User: The target is a disulfide oxidoreductase from Paraliobacillus.

Target sequence: MVNLTVYGAGEICPSCVNAPSSKETYEWLQAAVSRKFPNYNQIQFMYVDIFQQANNKQNQQWINKIKEEELFYPVIVVDNEFISEGNPRIKTIYQVLEQKIDADA

Starting binder: NVNTSGFSDDMLDIADRVVFLARRTGQISDESVYGRMMYFLRDYGVNLSEEDKEILFRYILEELERKLKEDALRALQ

Computed backbone of the complex, before any changes:
């Protein structure tokens, strides 16, 4: 089981009209990862809004780092390991997931 | 039909992302698609000639049209 979590916010920036929202980035990652690993069905995807109440201490710690401007949303975390902040590069995500999938075999 | 043999991996990733966003949001106008292409080119730090921007843009429009036709066919099933 591999957990991929995206921590994001729904803020609308007038000067950022062409930028994807955190939720759109999350949905794109789900689609891209599913195409890349079509035969691996144990990736659990989760989107966490940083302004909603956190469900657990692990989520709260990542949310705090974003709210304190130590990290810039969207933040991608795989099995509680920091992977990316801001717009992710899909190759970085693939490399991490390949390592996790191989370790899980 | 645009030839992608000279595209960098970044150009292909940008195209996939722009096509995804257009399909997901329904914002499929040329202006919207071009604006998003330019956003990601800037974000990725990819510097293209005006000719190569036009080639990438045409590729994105071709892929978007193809995917939208596929979506429409699936909706009829």

All structures and binding effects discussed here are predictions, not measurements.

Would ordering R17K with R36N give me a better binder?

Advisor: No, a much worse one is predicted. On the binder's first helix, K17 still lies against target W28 but trades a hydrogen bond with target T25 for one to the P88 backbone. On its second helix, N36 bonds to target N18's backbone, where arginine packed against that residue. Binder F20 also loses target A31. These modest shifts don't explain the drop.

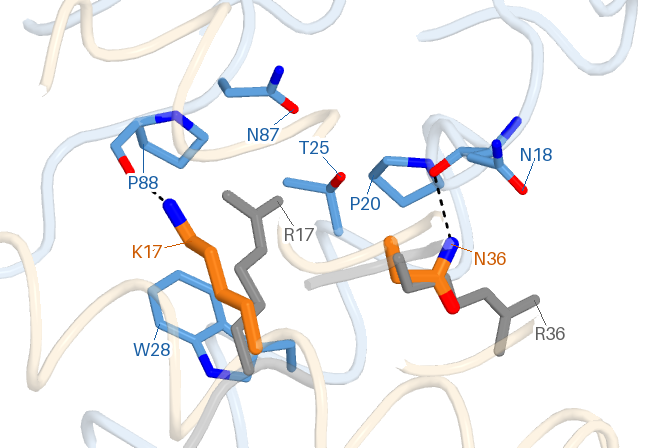
R17K and R36N near target W28, P88 and N18, with old side chains gray, new ones orange and target residues blue. In every panel, a dashed line is a polar contact in that particular model; the text goes by what most predictions agree on, which may be fewer bonds.

User: Is R17E with R24E expected to bind less well than the parent sequence?

Advisor: Yes, far weaker binding is predicted, and no reliable pose emerges. Binder R24 forms a salt bridge with target E27, so glutamate there may be repelled. R17's contacts with target T25 and W28 are also at stake.

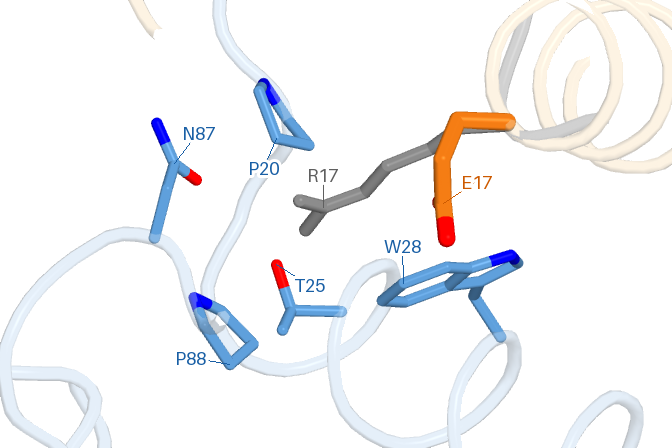
R17E laid onto the parent's pose, near target T25 and W28.

User: Rate F20L with R36Y as positive, negative or null for predicted affinity.

Advisor: Strongly negative in the prediction, with no dependable placement of the binder. Its F20 covers target E27, W28 and A31, a surface leucine may fill poorly. Replacing R36, which rests on target N18, could matter too.

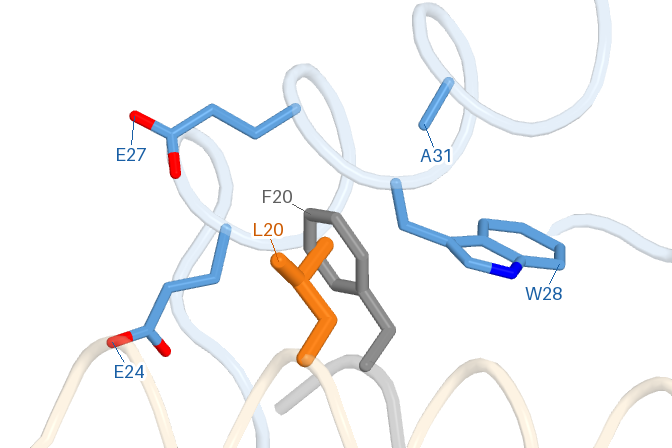
F20L beside target E27, W28 and A31.

User: Is the D43S, Y44F variant predicted to bind more strongly?

Advisor: Yes, it appears to. On the binder's second helix, S43 retains the hydrogen bond to target N87. F44 keeps the backbone bond to target R89 and extends its packing to N87 and P88, perhaps fitting this loop more closely without the hydroxyl. Binder D10 gains a salt bridge with target R89, and binder D13 bonds to the I90 backbone, while binder R17 switches its bond from target T25 to the P88 backbone. Both mutations enter the parent sequence.

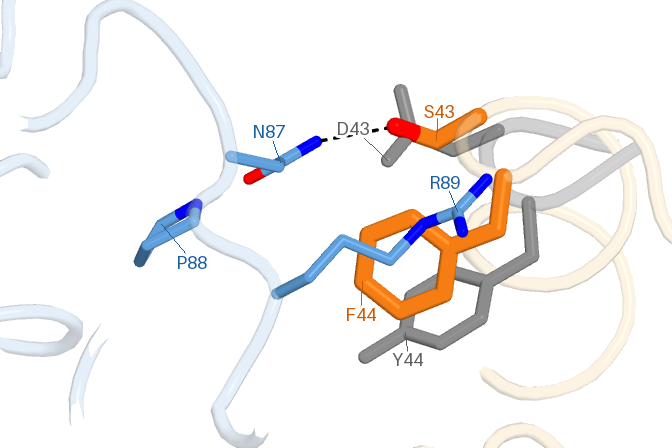
D43S and Y44F against target N87, P88 and R89.

User: In what direction, if any, would F20I with F40H move binding?

Advisor: Sharply downward, by prediction, leaving the pose uncertain. Binder F20 sits against target E27 and W28, and binder F40 against target P20 and N87. A smaller, branched side chain and a more polar ring plausibly weaken both patches.

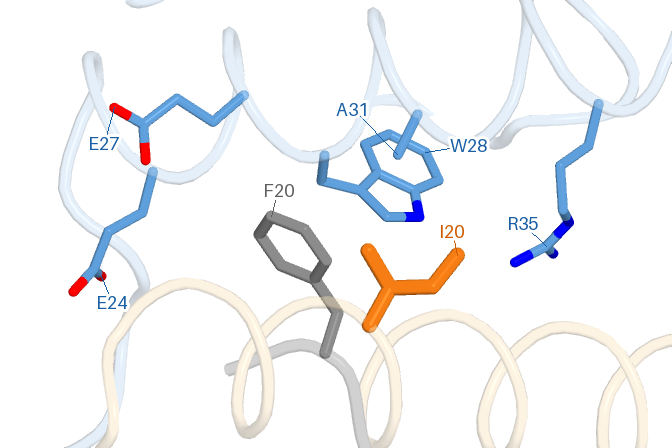
F20I near target E27 and W28.

User: How's binding affected by R17M with T25R?

Advisor: It isn't, really, in the model. Binder M17 stays against target W28 but gives up the bond to P88's backbone. Binder T25 only grazes target E24, whereas R25 forms a salt bridge with it and bonds to the target's V17 and A19 backbones. Gains and losses may cancel. Neither mutation is kept.

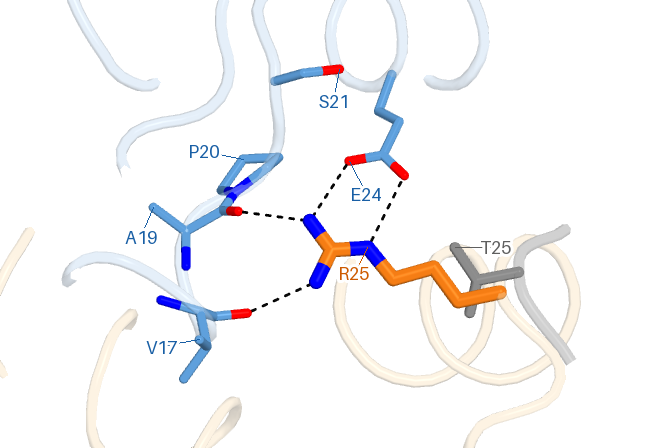
T25R near target V17, A19 and E24.

User: Would ordering D16L with Y39L get me a better binder?

Advisor: No, a far worse one is expected, with no trustworthy pose. Binder D16 hydrogen-bonds to target W28 and pairs with R35. Binder Y39 lies along target N18, A19 and P20 and bonds to N87. Leucine side chains can supply none of those polar links.

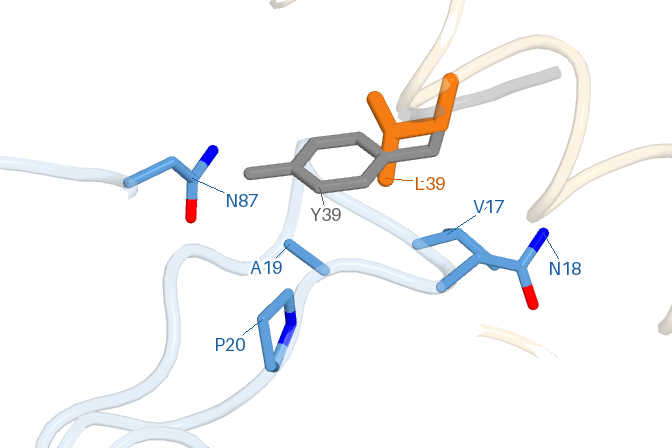
Y39L beside target N18, A19, P20 and N87.

User: Is weaker binding expected from R17V with L21K?

Advisor: Yes, it is predicted to be much weaker, and no clear pose emerges. Valine probably lacks binder R17's reach to target W28 and P88. Lysine puts a charge where binder L21 nestles against target P20 and E24; even with that glutamate nearby, the spot may prefer a nonpolar group.

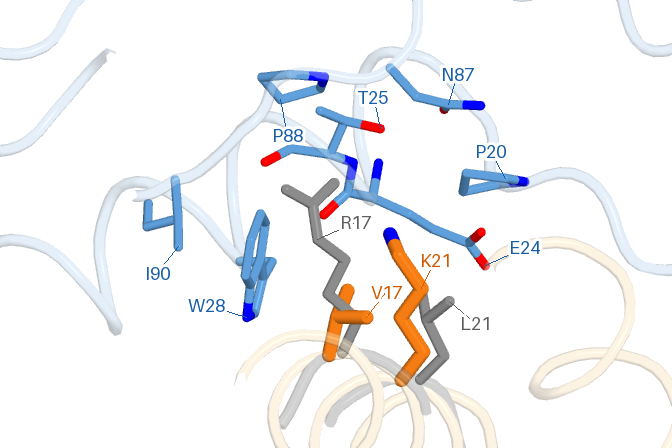
R17V and L21K near target P20, E24, W28 and P88.

User: How would you rate D13Q with R17F for predicted affinity?

Advisor: Positive, according to the prediction. On the binder's first helix, the longer Q13 keeps aspartate's contacts with target I90, adds a bond to the P88 backbone and packs against W28 and R89. F17 gives up arginine's bond to that same backbone but spreads across target P20, T25 and W28. Glutamine seems to take over the polar role while the ring covers a largely nonpolar patch, though their contributions can't be separated. Both join the parent sequence.

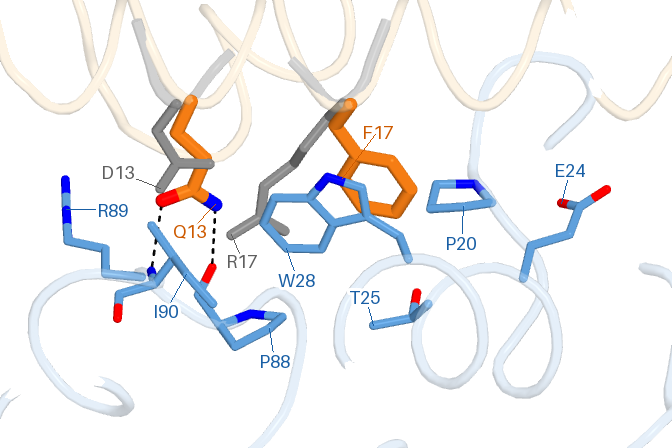
D13Q and R17F among target P20, T25, W28, P88 and I90.

User: Is the F17L, R36E variant predicted to bind more strongly?

Advisor: No, it is predicted to bind far more weakly, and its placement is unresolved. Leucine may not span target P20, T25 and W28 as binder F17 does. R36E also reverses the charge beside target N18, so either could be responsible.

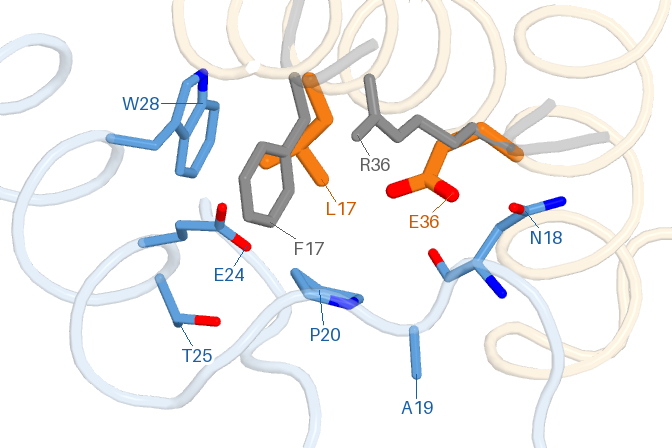
F17L and R36E near target N18, P20, T25 and W28.

User: Which way, if any, would F20I with Y39E move binding?

Advisor: Downward, as modelled, and the pose shifts. Binder I20 touches target P20, E24 and W28 instead of E27 and W28. Binder E39 holds no lasting contact, abandoning tyrosine's grip on target N18, A19, P20 and N87. New salt bridges from binder D9 and D10 to target K36 and K91, respectively, apparently don't compensate.

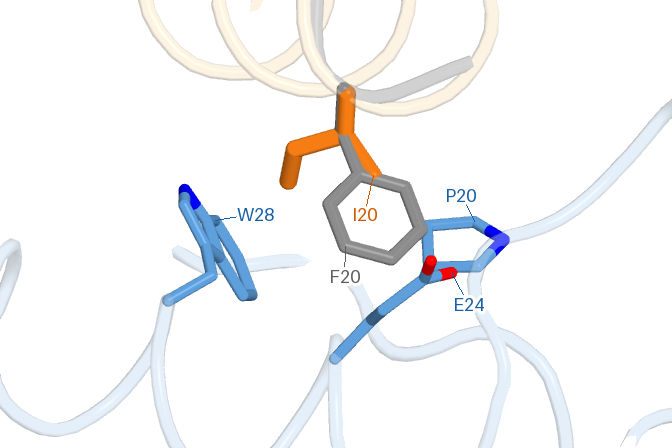
F20I near target P20, E24 and W28, with the old binder laid onto the new pose.

User: How's binding affected by Q13Y with F17R?

Advisor: Very negatively, in the prediction. Binder Y13 lies against target I90, K91 and Y94, losing glutamine's bonds to the target backbone and its contact with W28. Binder R17 bonds to target T25 and touches W28 but leaves P20. The salt bridge from binder D10 to target R89 goes too. This plausibly undoes the complementary fit of glutamine and phenylalanine.

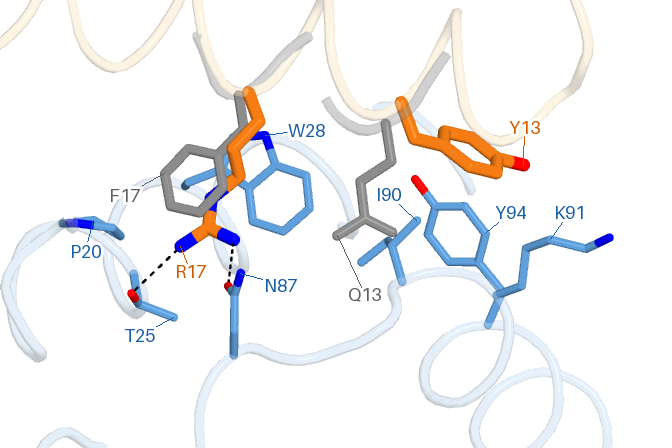
Q13Y and F17R near target T25, W28, I90, K91 and Y94.

User: Would I get a better binder by ordering D16T with L21K?

Advisor: No, a much poorer one is predicted, without a credible pose. Threonine cannot reproduce binder D16's salt bridge to target R35, and lysine again replaces the leucine against target P20 and E24. Both variants carrying L21K fare badly, but neither isolates it.

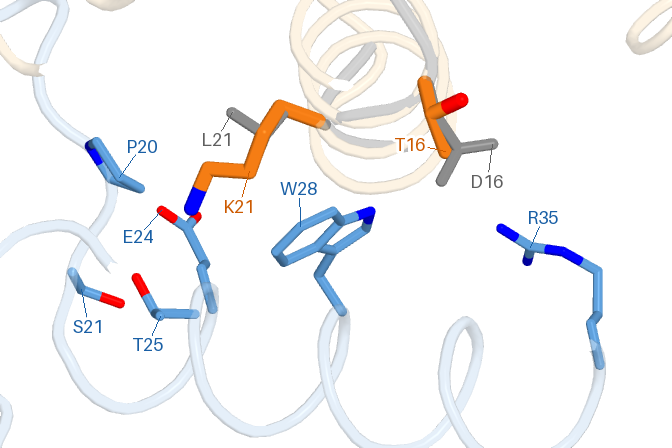
D16T and L21K laid onto the parent's pose, near target P20, E24, W28 and R35.

User: Would Y39F with F44W be expected to bind less well than the parent sequence?

Advisor: Yes, weaker binding is predicted. Binder F39 still covers target N18, A19 and P20 but lacks the hydroxyl that bonds to N87. Binder W44 gains a bond to target N87's backbone and stays on R89, yet loses P88. The missing hydroxyl or the bulkier ring could account for it.

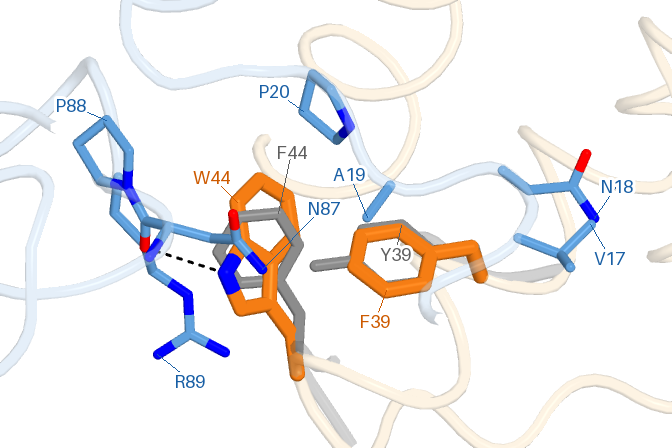
Y39F and F44W along target N18, A19, P20 and N87 to R89.

User: Rate Q13T with L73A for predicted affinity: positive, negative or null?

Advisor: Negative, most likely, going by the prediction. Binder T13 still touches target W28 and I90 but loses glutamine's bonds to the P88 and I90 backbones, probably because it is shorter. Position 73, on the binder's third helix, has no consistent target contact either way, though alanine might affect the fold.

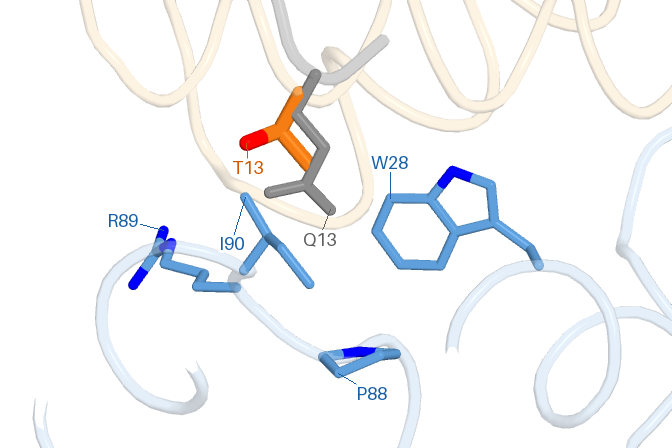
Q13T beside target W28, P88, R89 and I90.

User: Is F17V with F40V predicted to strengthen binding?

Advisor: No, it is predicted to weaken it greatly. Binder V17 keeps only target W28, dropping P20 and T25, and binder V40 no longer reaches target P20. Binder F44 also loses target P88 and its backbone bond to R89. Removing both rings from P20 likely loosens the wider interface.

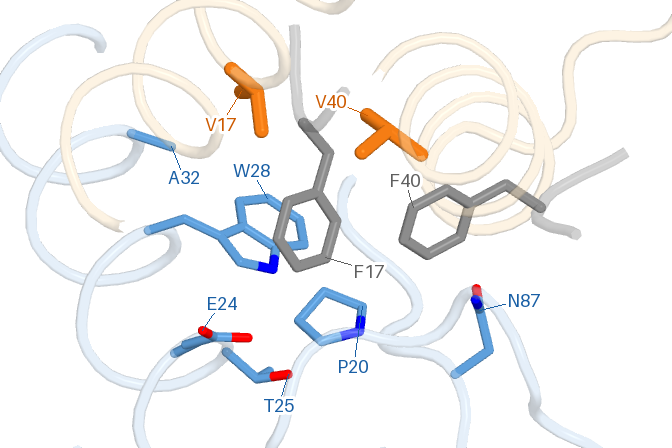
F17V and F40V around target P20, T25 and W28.

User: Which design comes out best, and what does this target want?

Advisor: The design carrying D13Q, R17F, D43S and Y44F, which is predicted to bind far better than the start.

Final sequence: NVNTSGFSDDMLQIADFVVFLARRTGQISDESVYGRMMYFLRSFGVNLSEEDKEILFRYILEELERKLKEDALRALQ

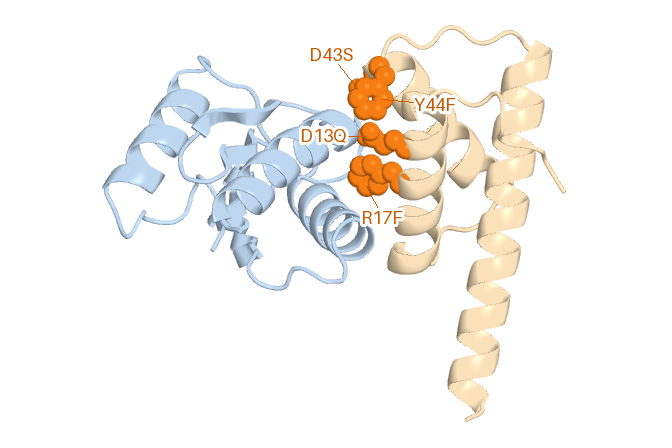
The final complex, with the target pale blue, the binder pale orange and side chains that differ from the start as orange spheres.

Since mutations come in pairs, single-position preferences are inferences. The predictions favor a nonpolar core of binder F17, F20, L21 and F40 over target P20 and W28, with binder F44 on the target's N87 to R89 loop.

Around that core, they favor polar groups with the right reach: binder Q13 for the target's P88 and I90 backbones, and binder Y39 and S43 for target N87. Binder D9, D10, D16 and R24 complement the charges of target K91, R89, R35 and E27, respectively. Binder R36 rests on target N18, and every variant replacing it fares poorly.

They disfavor shrinking the core's rings, placing a charge at binder position 21 or 39, removing the charge at 16 or reversing it at 24, and trading Q13 for a short or bulky side chain.